User: The target is a bacterial FlgD/Vpr Ig-like domain-containing protein.

Target sequence: MNPNTIIEFALPNRSMVTIDIFDITGRKVKTLVSQTLSAGYKQVSWDGTYENGGNVPSGIYLYRLKAGEFVETRKMMLLK

Starting antibody Fv, numbered sequentially along each chain: VH: EVQLVQSGAEVKKPGSSVKVSCKASGGNFRKYRISWVRQAPGQGLEWMGGYLSEFDIANYAQKFQGRVTITADESTSTAYMELSSLRSEDTAVYYCARNLGEPLSDGNDGPNIFGYWGQGTLVTVSS VL: DIQMTQSPSSLSASVGDRVTITCRASQSISNYLNWYQQKPGKAPKLLIYDASSLQSGVPSRFSGSGSGTDFTLTISSLQPEDFATYYCQQTGSTKPTFGQGTKLEIK

Computed backbone of the complex, before any changes:
């Protein structure tokens, strides 16, 4: 069981950061982060829940990091 | 303009495999999921699975898990569906389809809303 | 898997009639329900997405409603070109499923 998934990233400058979680079909599951963060190395944890708190199924998910004009999407695995 | 053009009809013997192609044009091929839907004669639509090239993610209907493989070649913008261990019940028209909206959406334009369809490929399995 | 049940399986109606077709999901799918029209020998055509949104180029006599488990497609004034089979499709899960279809025949 993997109740938490860690997302790590580095900000070169203070930026408004949004991290959204999507299922493999591209539908949003949760907005994990939506705030301005200082420069530096950052770490954010997802507990495998929907926006409303219910548990998502095991499987592959996508997260999208937006920081200013920077956008990156990566896949991640949630095991249970 | 989005177009999906499929390979031609095939006649196969039971126990063999078939591989159907779907060439996509108009849009960023790697960003969009290509799905496969089949329809046996006189029957309804049946989703088989889909593949998203950007992340190399396939998902399959449970009924076809283990017999179907969906892949793509980004350099030719072509998706493929291979169905193995064919039986007469696999006689059907096989369609590829692409979602209507953006692959990752904050709105209601979700994936698997099939706005674009190929012309269909008849696969006949007979002894 | 989420099962989709359409009613009726077939029906006959006259030009000008108001026609309704229903679709029920085995569990809640919010508003993630699409409707397709298919004419013989042709690929399906998207009519309605997300329960009630009309796809571009689809005549306004088509409308959709519902949420949760119960959904309806309505044709307000049936035209001769509406002879077709209609399918609902849920996209509330990562494995979409279709209803069995409703064949609409014009008297």
């Amino acid at each position: 069981m993997n109740p938490n998934t860690i997302i790590e990233f580095a900000l070169p400058n203070r930026s408004m950061v949004t991290i959204d979680i999507f299922d493999i079909t591209g539908r949003k599951v949760k907005t994990l982060v939506s705030q301005t963060l200082s420069a530096g190395y950052k770490q954010v944890s997802w507990d495998g829940t929907y926006e409303n708190g219910g548990n998502v199924p095991s499987g592959i998910y996508l997260y999208r990091l937006k920081a200013g004009e920077f956008v990156e999407t990566r896949k991640m695995m949630l095991l249970k | 303009e989005v177009q999906l053009v499929q390979s031609g009809a095939e006649v196969k013997k039971p126990g063999s495999s078939v591989k159907v192609s779907c060439k996509a044009s108009g849009g960023n091929f790697r960003k969009y999921r290509i799905s496969w839907v089949r329809q046996a004669p006189g029957q309804g639509l049946e989703w088989m699975g889909g593949y998203l090239s950007e992340f190399d993610i396939a998902n399959y209907a449970q009924k076809f898990q283990g017999r179907v493989t969906i892949t793509a070649d980004e350099s030719t913008s072509t998706a493929y569906m291979e169905l193995s261990s064919l039986r007469s019940e696999d006689t059907a028209v096989y369609y590829c389809a692409r979602n209507l909206g953006e692959p990752l959406s904050d709105g209601n334009d979700g994936p698997n809303i099939f706005g674009y369809w190929g012309q269909g490929t008849l696969v006949t399995v007979s002894s | 898997d989420i099962q989709m049940t359409q009613s009726p399986s077939s029906l006959s109606a006259s030009v000008g009639d108001r026609v309704t077709i229903t679709c029920r999901a085995s569990q809640s799918i919010s508003n993630y329900l699409n409707w397709y029209q298919q004419k013989p020998g042709k690929a399906p055509k998207l009519l309605i997405y997300d329960a009630s949104s009309l796809q571009s180029g689809v005549p306004s006599r088509f409308s959709g409603s519902g949420s949760g488990t119960d959904f309806t497609l309505t044709i307000s004034s049936l035209q001769p070109e509406d002879f077709a089979t209609y399918y609902c499709q849920q996209t509330g899960s990562t494995k979409p499923t279709f209803g069995q279809g409703t064949k609409l025949e014009i008297k």

Expert: All structures and binding outcomes here are computed predictions, not measurements.

User: What happens with VH Leu104→Arg and Pro111→Thr, both in CDR-H3?

Expert: Leu104 packs against target Phe22 and Gly26, and Pro111 against target Thr25 and Gly26. Predicted binding is reduced, with no reliable pose. Charging a hydrophobic contact or loosening the loop could be responsible.

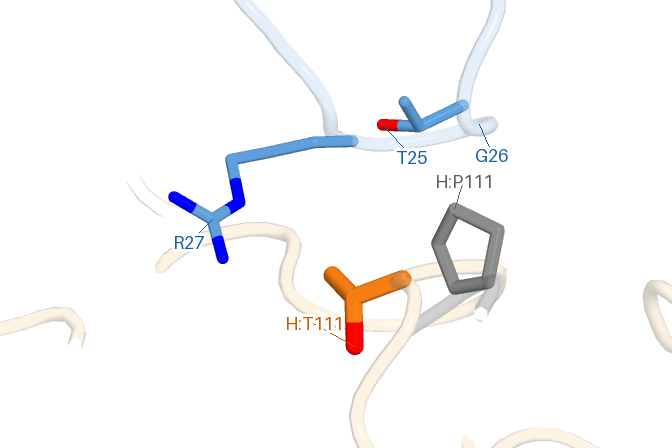
VH Pro111→Thr near Thr25, Gly26 and Arg27, with the old side chain gray, the new one orange and target residues blue. Here and below, any dashes link polar atoms that lie close in one sampled model; the text goes by what most predictions agree on, which may be fewer bonds.

User: And VH Arg33→Asn with VL Thr91→Val?

Expert: Arg33, in CDR-H1, hydrogen-bonds to the backbone of target Ile24 and Thr25; Thr91's backbone bonds to target Arg27. The pair is predicted to be harmful, leaving the placement uncertain. Asparagine may be too short, though valine could contribute.

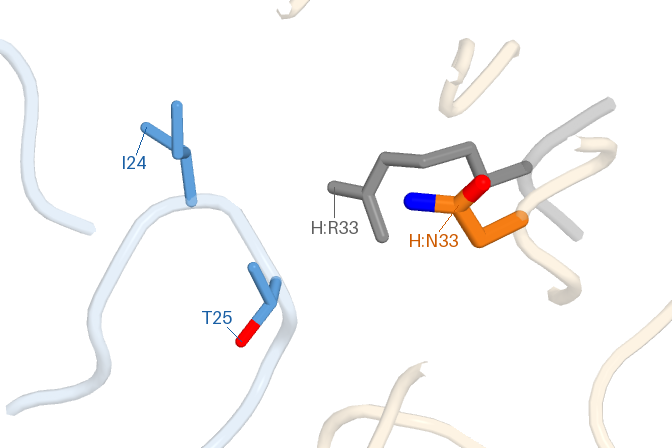
VH Arg33→Asn beside target Ile24 and Thr25.

User: What about VL Tyr32→Asp and Gly92→Ser?

Expert: Tyr32 lies against target Arg27, which Gly92 only grazes. Predicted binding is reduced, and no dependable complex emerges. Arg27 may prefer an aromatic face to a nearby charge, or serine may crowd it.

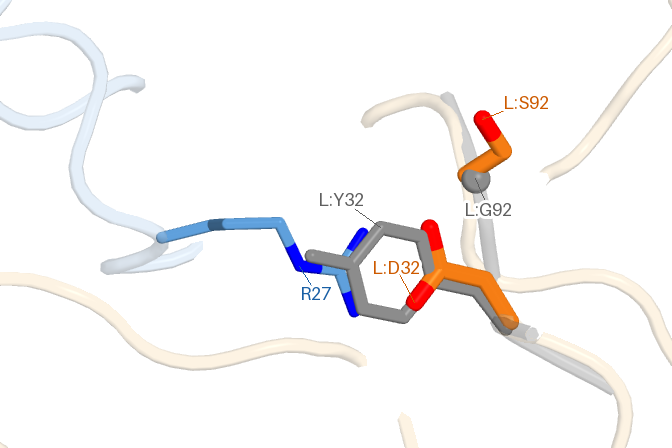
VL Tyr32→Asp and Gly92→Ser overlaid on the earlier pose, near target Arg27.

User: How do VH Arg33→Lys and Asp56→Leu fare?

Expert: Arg33 holds the target's Ile24–Thr25 backbone, while Asp56, in CDR-H2, brushes target Lys75. These mutations are predicted to be harmful, with no trustworthy pose. Lysine keeps the charge but lacks arginine's broad hydrogen-bonding group, which may matter.

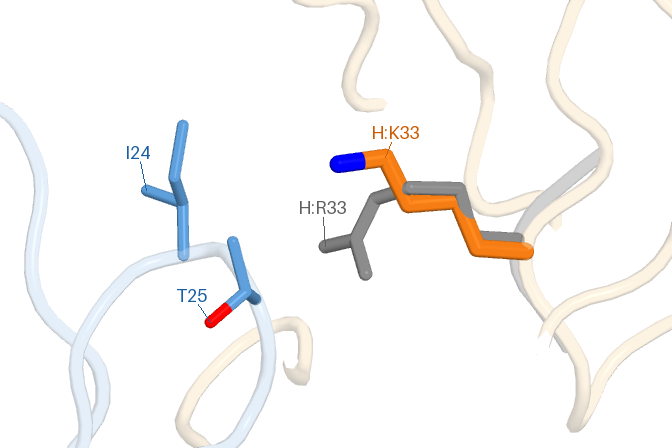
VH Arg33→Lys overlaid on the earlier pose, near target Ile24 and Thr25.

User: Suppose VH Arg33→Lys comes with Leu52→Val instead?

Expert: Leu52, in CDR-H2, just reaches target Ile24, beside Arg33's contacts. Predicted binding is reduced and the pose is unresolved. The shared lysine is a suspect, but neither round isolates it.

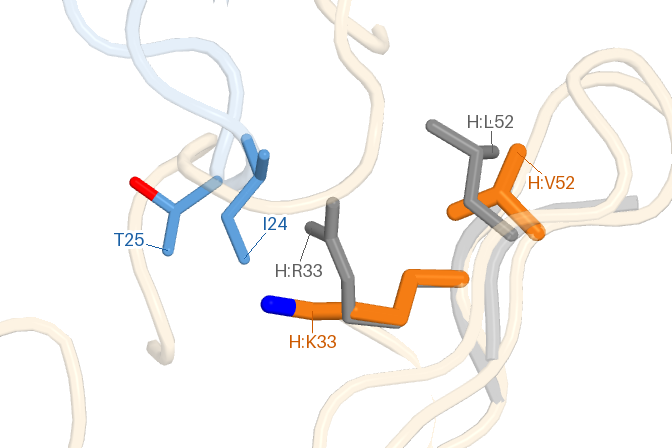
VH Arg33→Lys and Leu52→Val overlaid on the earlier pose, near target Ile24 and Thr25.

User: What does VH Leu52→Phe do alone?

Expert: Leucine has only that faint contact with target Ile24. Predicted binding is improved, making this the working design. Phenylalanine lightly touches target Ile24, Thr25, Gly26 and Leu62, perhaps filling spare room, although VH Asp106 loses its salt bridge to target Lys28.

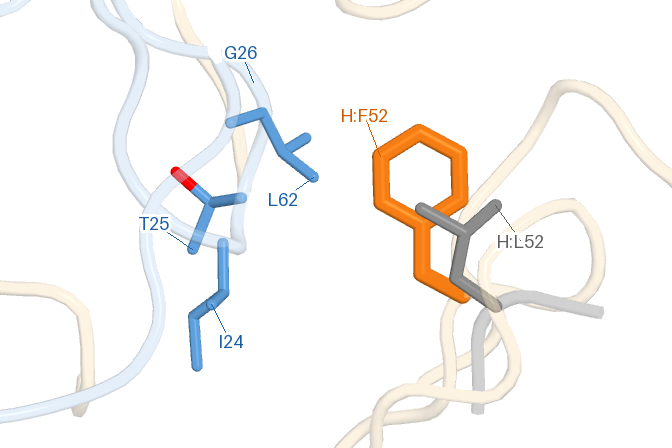
VH Leu52→Phe among target Ile24, Thr25, Gly26 and Leu62.

User: And VH Arg33→Gly?

Expert: Here Arg33 bonds to target Ile24's backbone and rests on Thr25. Predicted binding is sharply reduced, with no credible pose. This lone mutation suggests that the arginine anchors the target loop, though glycine may also loosen CDR-H1.

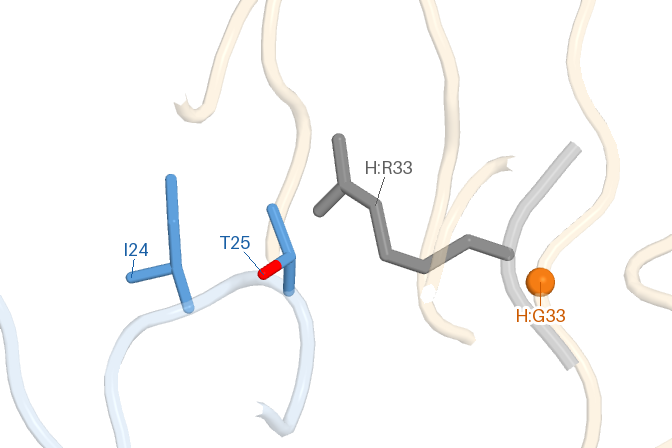
VH Arg33→Gly beside target Ile24 and Thr25.

User: What about VH Ile57→Val with VL Pro96→Phe?

Expert: Ile57 packs against target Ile24 and Lys75; Pro96, in CDR-L3, has no lasting contact. The pair is predicted to be helpful and joins the working design. Val57 meets target Leu62 and Lys75, and Phe96 covers Thr25. VH Phe52 settles onto target Leu62 and Phe55 onto Arg74, while VH Arg33 loses its Ile24 bond and Leu104 leaves Gly26. Added packing probably outweighs the losses, but neither mutation can claim sole credit.

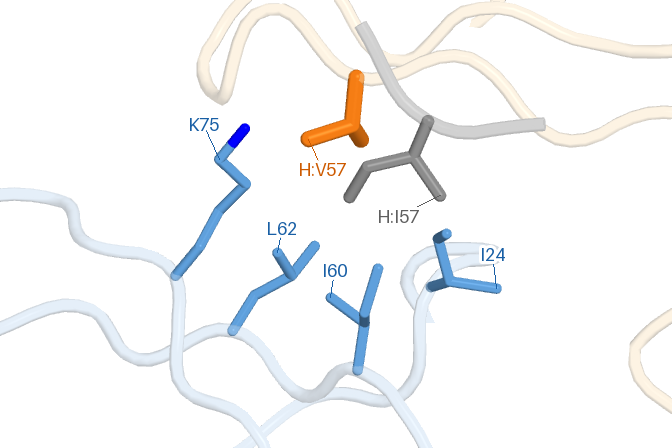
VH Ile57→Val near target Ile24, Ile60, Leu62 and Lys75.

User: How does VH Asp56→Phe go?

Expert: Asp56 currently makes no consistent target contact. Predicted binding is reduced. The ring only skims target Lys75, and VH Leu104 gains packing and a backbone bond with target Gly26. These contacts don't explain the decline.

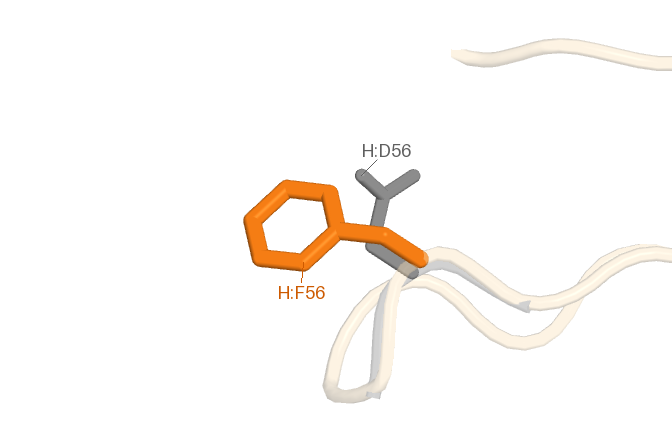
VH Asp56→Phe, with no target residue close enough to draw.

User: And VH Phe55→Leu with Pro103→Ala?

Expert: Phe55, in CDR-H2, sits on target Leu62, Tyr63, Thr73 and Arg74; Pro103 grazes target Gly26. Predicted binding is improved, so both are kept. Leu55 gives up Tyr63 but adds a backbone hydrogen bond to target Lys75, while Ala103 makes no stable contact. Leucine may let the backbone approach the strand, or alanine may relax CDR-H3.

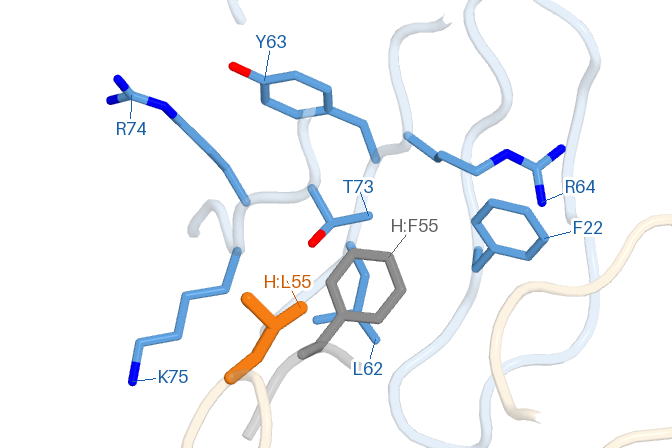
VH Phe55→Leu near target Phe22, Leu62, Tyr63, Arg64, Thr73, Arg74 and Lys75.

User: What follows from VH Leu55→Ile and Asn59→Gly?

Expert: Leu55 contacts target Leu62, Thr73, Arg74 and Lys75; Asn59 leans on target Ile24. The combination is predicted to be very harmful. Ile55 keeps only Leu62 and Thr73, and Gly59 loses contact. VH Glu54 loses a bond to target Thr73, and VH Leu104 lets go of Leu62 and Arg64, despite new CDR-H3 bonds to target Thr25 and Gly26. Isoleucine's branching near the backbone, the missing asparagine, or both may unseat the loops.

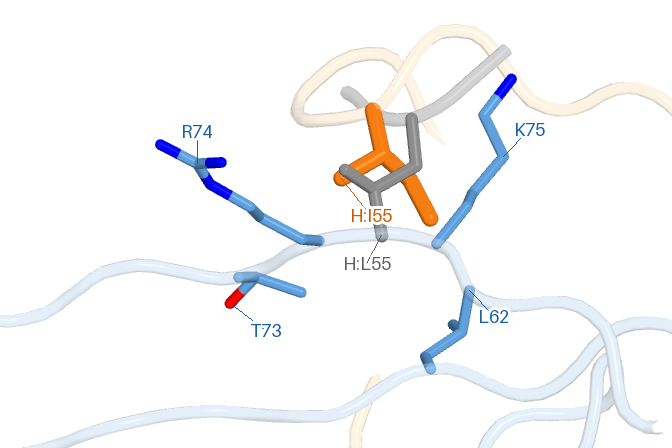
VH Leu55→Ile beside target Leu62, Thr73, Arg74 and Lys75.

User: What about VH Val57→Phe?

Expert: Val57 now packs against target Ile24 and Lys75. Predicted binding is greatly reduced. Phenylalanine keeps both and adds target Ile60, and new bonds form to Thr25 and Gly26, but VH Glu54 loses target Thr73 and VL Thr94 loses Asp23. The bulky ring probably shifts the fit.

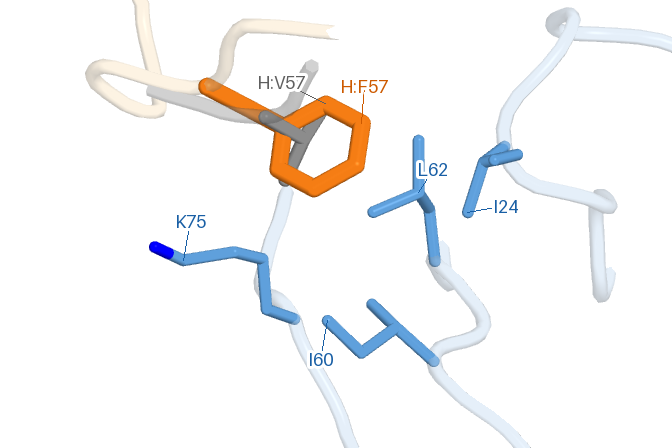
VH Val57→Phe among target Ile24, Ile60, Leu62 and Lys75.

User: And VH Asp106→Glu with Asn112→Gly?

Expert: Asp106 forms salt bridges with target Arg64 and Lys66, close to the like-charged Asp20; Asn112 hydrogen-bonds to target Thr25. The pair is predicted to be helpful and is carried forward. Glu106 has the same neighbors, and Gly112 loses contact. VH Arg33 bonds to target Thr25's backbone and VH Pro111 packs on Thr25 and Arg27, although VL Thr94 leaves Asp23. Glycine may make room for this rearrangement, but its effect isn't isolated.

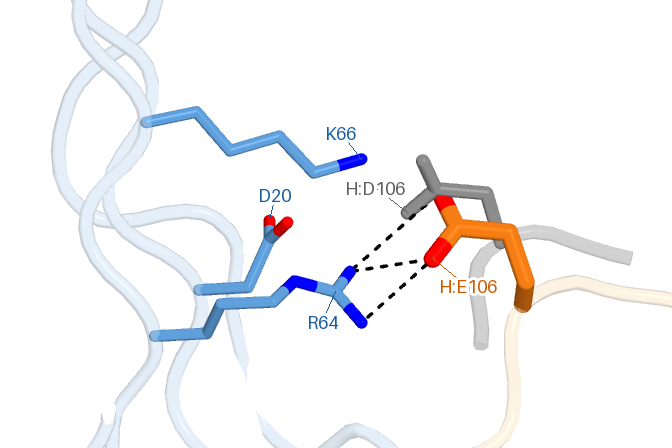
VH Asp106→Glu near target Asp20, Arg64 and Lys66.

User: What does VH Asp56→Phe do in this working design?

Expert: Asp56's backbone now hydrogen-bonds to target Lys75. Predicted binding is strongly reduced. Phenylalanine merely brushes Lys75, and both VH 55 and 56 lose their backbone bonds to it. Given the earlier result too, aspartate may support the loop's shape.

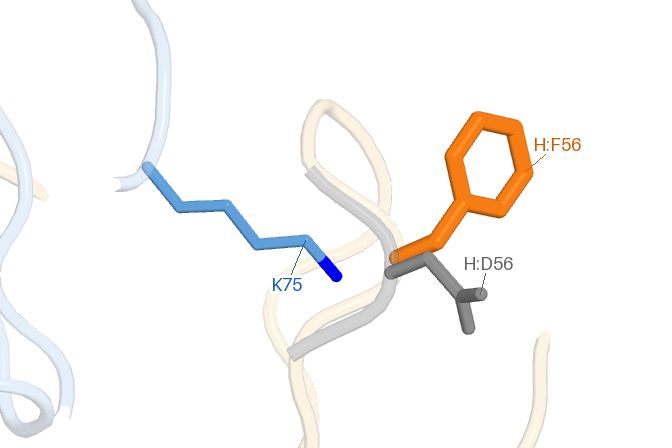
VH Asp56→Phe beside target Lys75.

User: How about VH Glu54→Phe?

Expert: Glu54 has only slight contact with target Thr73. The mutation is predicted to be very harmful. The ring packs on Thr73 and VH Leu104 gains target Gly26, so contacts don't explain it. Losing an acid near a basic target surface might.

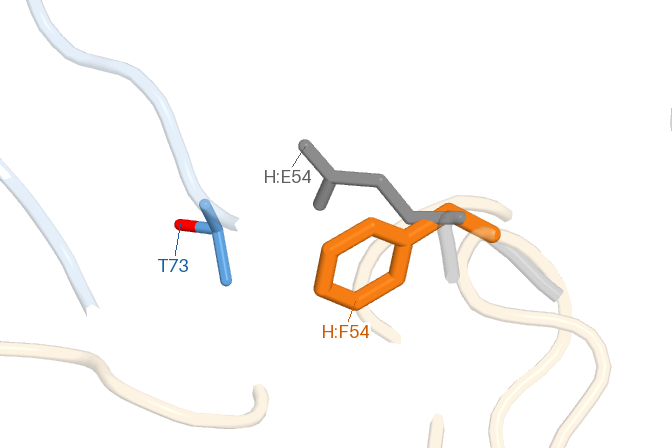
VH Glu54→Phe beside target Thr73.

User: And VH Ser105→Gly with Glu106→Asp?

Expert: Ser105 hydrogen-bonds to target Gly26's backbone; Glu106 pairs with target Arg64 and Lys66. Predicted binding is essentially unchanged, and the working design stays. Gly105 loses those bonds and grazes target Phe22 and Arg64, while Asp106 keeps both salt bridges. Charge probably matters more than length at 106, unless the mutations offset each other.

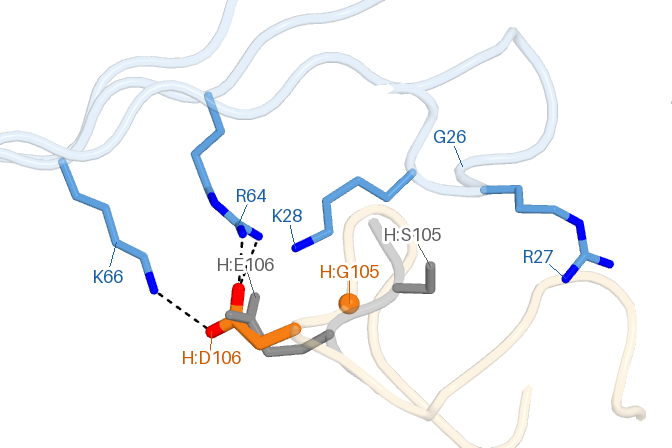
VH Ser105→Gly and Glu106→Asp near target Gly26, Arg27, Lys28, Arg64 and Lys66.

User: Which design comes out best?

Expert: It carries VH Leu52→Phe, Phe55→Leu, Ile57→Val, Pro103→Ala, Asp106→Glu and Asn112→Gly, plus VL Pro96→Phe. Predicted binding is greatly improved over the start, with a confidently modelled interface.

Its sequence: VH: EVQLVQSGAEVKKPGSSVKVSCKASGGNFRKYRISWVRQAPGQGLEWMGGYFSELDVANYAQKFQGRVTITADESTSTAYMELSSLRSEDTAVYYCARNLGEALSEGNDGPGIFGYWGQGTLVTVSS VL: DIQMTQSPSSLSASVGDRVTITCRASQSISNYLNWYQQKPGKAPKLLIYDASSLQSGVPSRFSGSGSGTDFTLTISSLQPEDFATYYCQQTGSTKFTFGQGTKLEIK

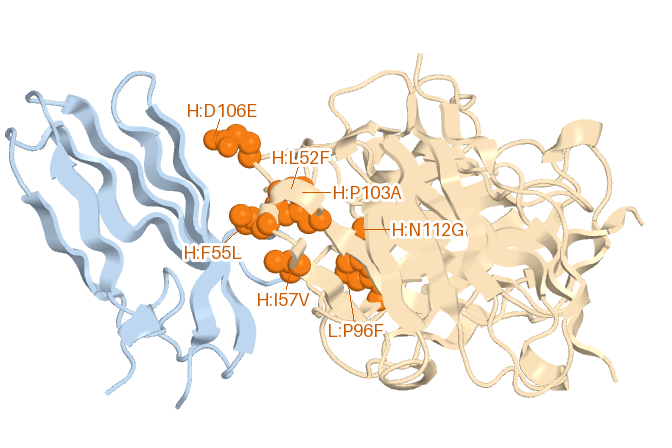
The whole complex, target pale blue and binder pale orange, with side chains that differ from the start as orange spheres.

User: What does this target want from a binder?

Expert: The predictions favor a close grip on its Ile24–Arg27 loop. Arginine at VH 33 bonds to the exposed backbone, and every variant replacing it fares worse. VH Asn59 and Pro111, with VL Tyr32, Thr91, Thr94 and Phe96, surround the loop, though none is tested alone.

On the neighboring strands, they favor hydrophobic side chains over target Phe22, Leu62 and Thr73: phenylalanine at VH 52 and leucines at VH 55 and 104. A compact valine suits VH 57, between target Ile24 and Lys75, while the backbone of VH 55 and 56 bonds to Lys75. Either acid at VH 106 pairs with target Arg64 and Lys66.

They argue against phenylalanine at VH 54, 56 or 57, where the favored residues are glutamate, aspartate and valine, and against assuming that extra contacts mean stronger predicted binding.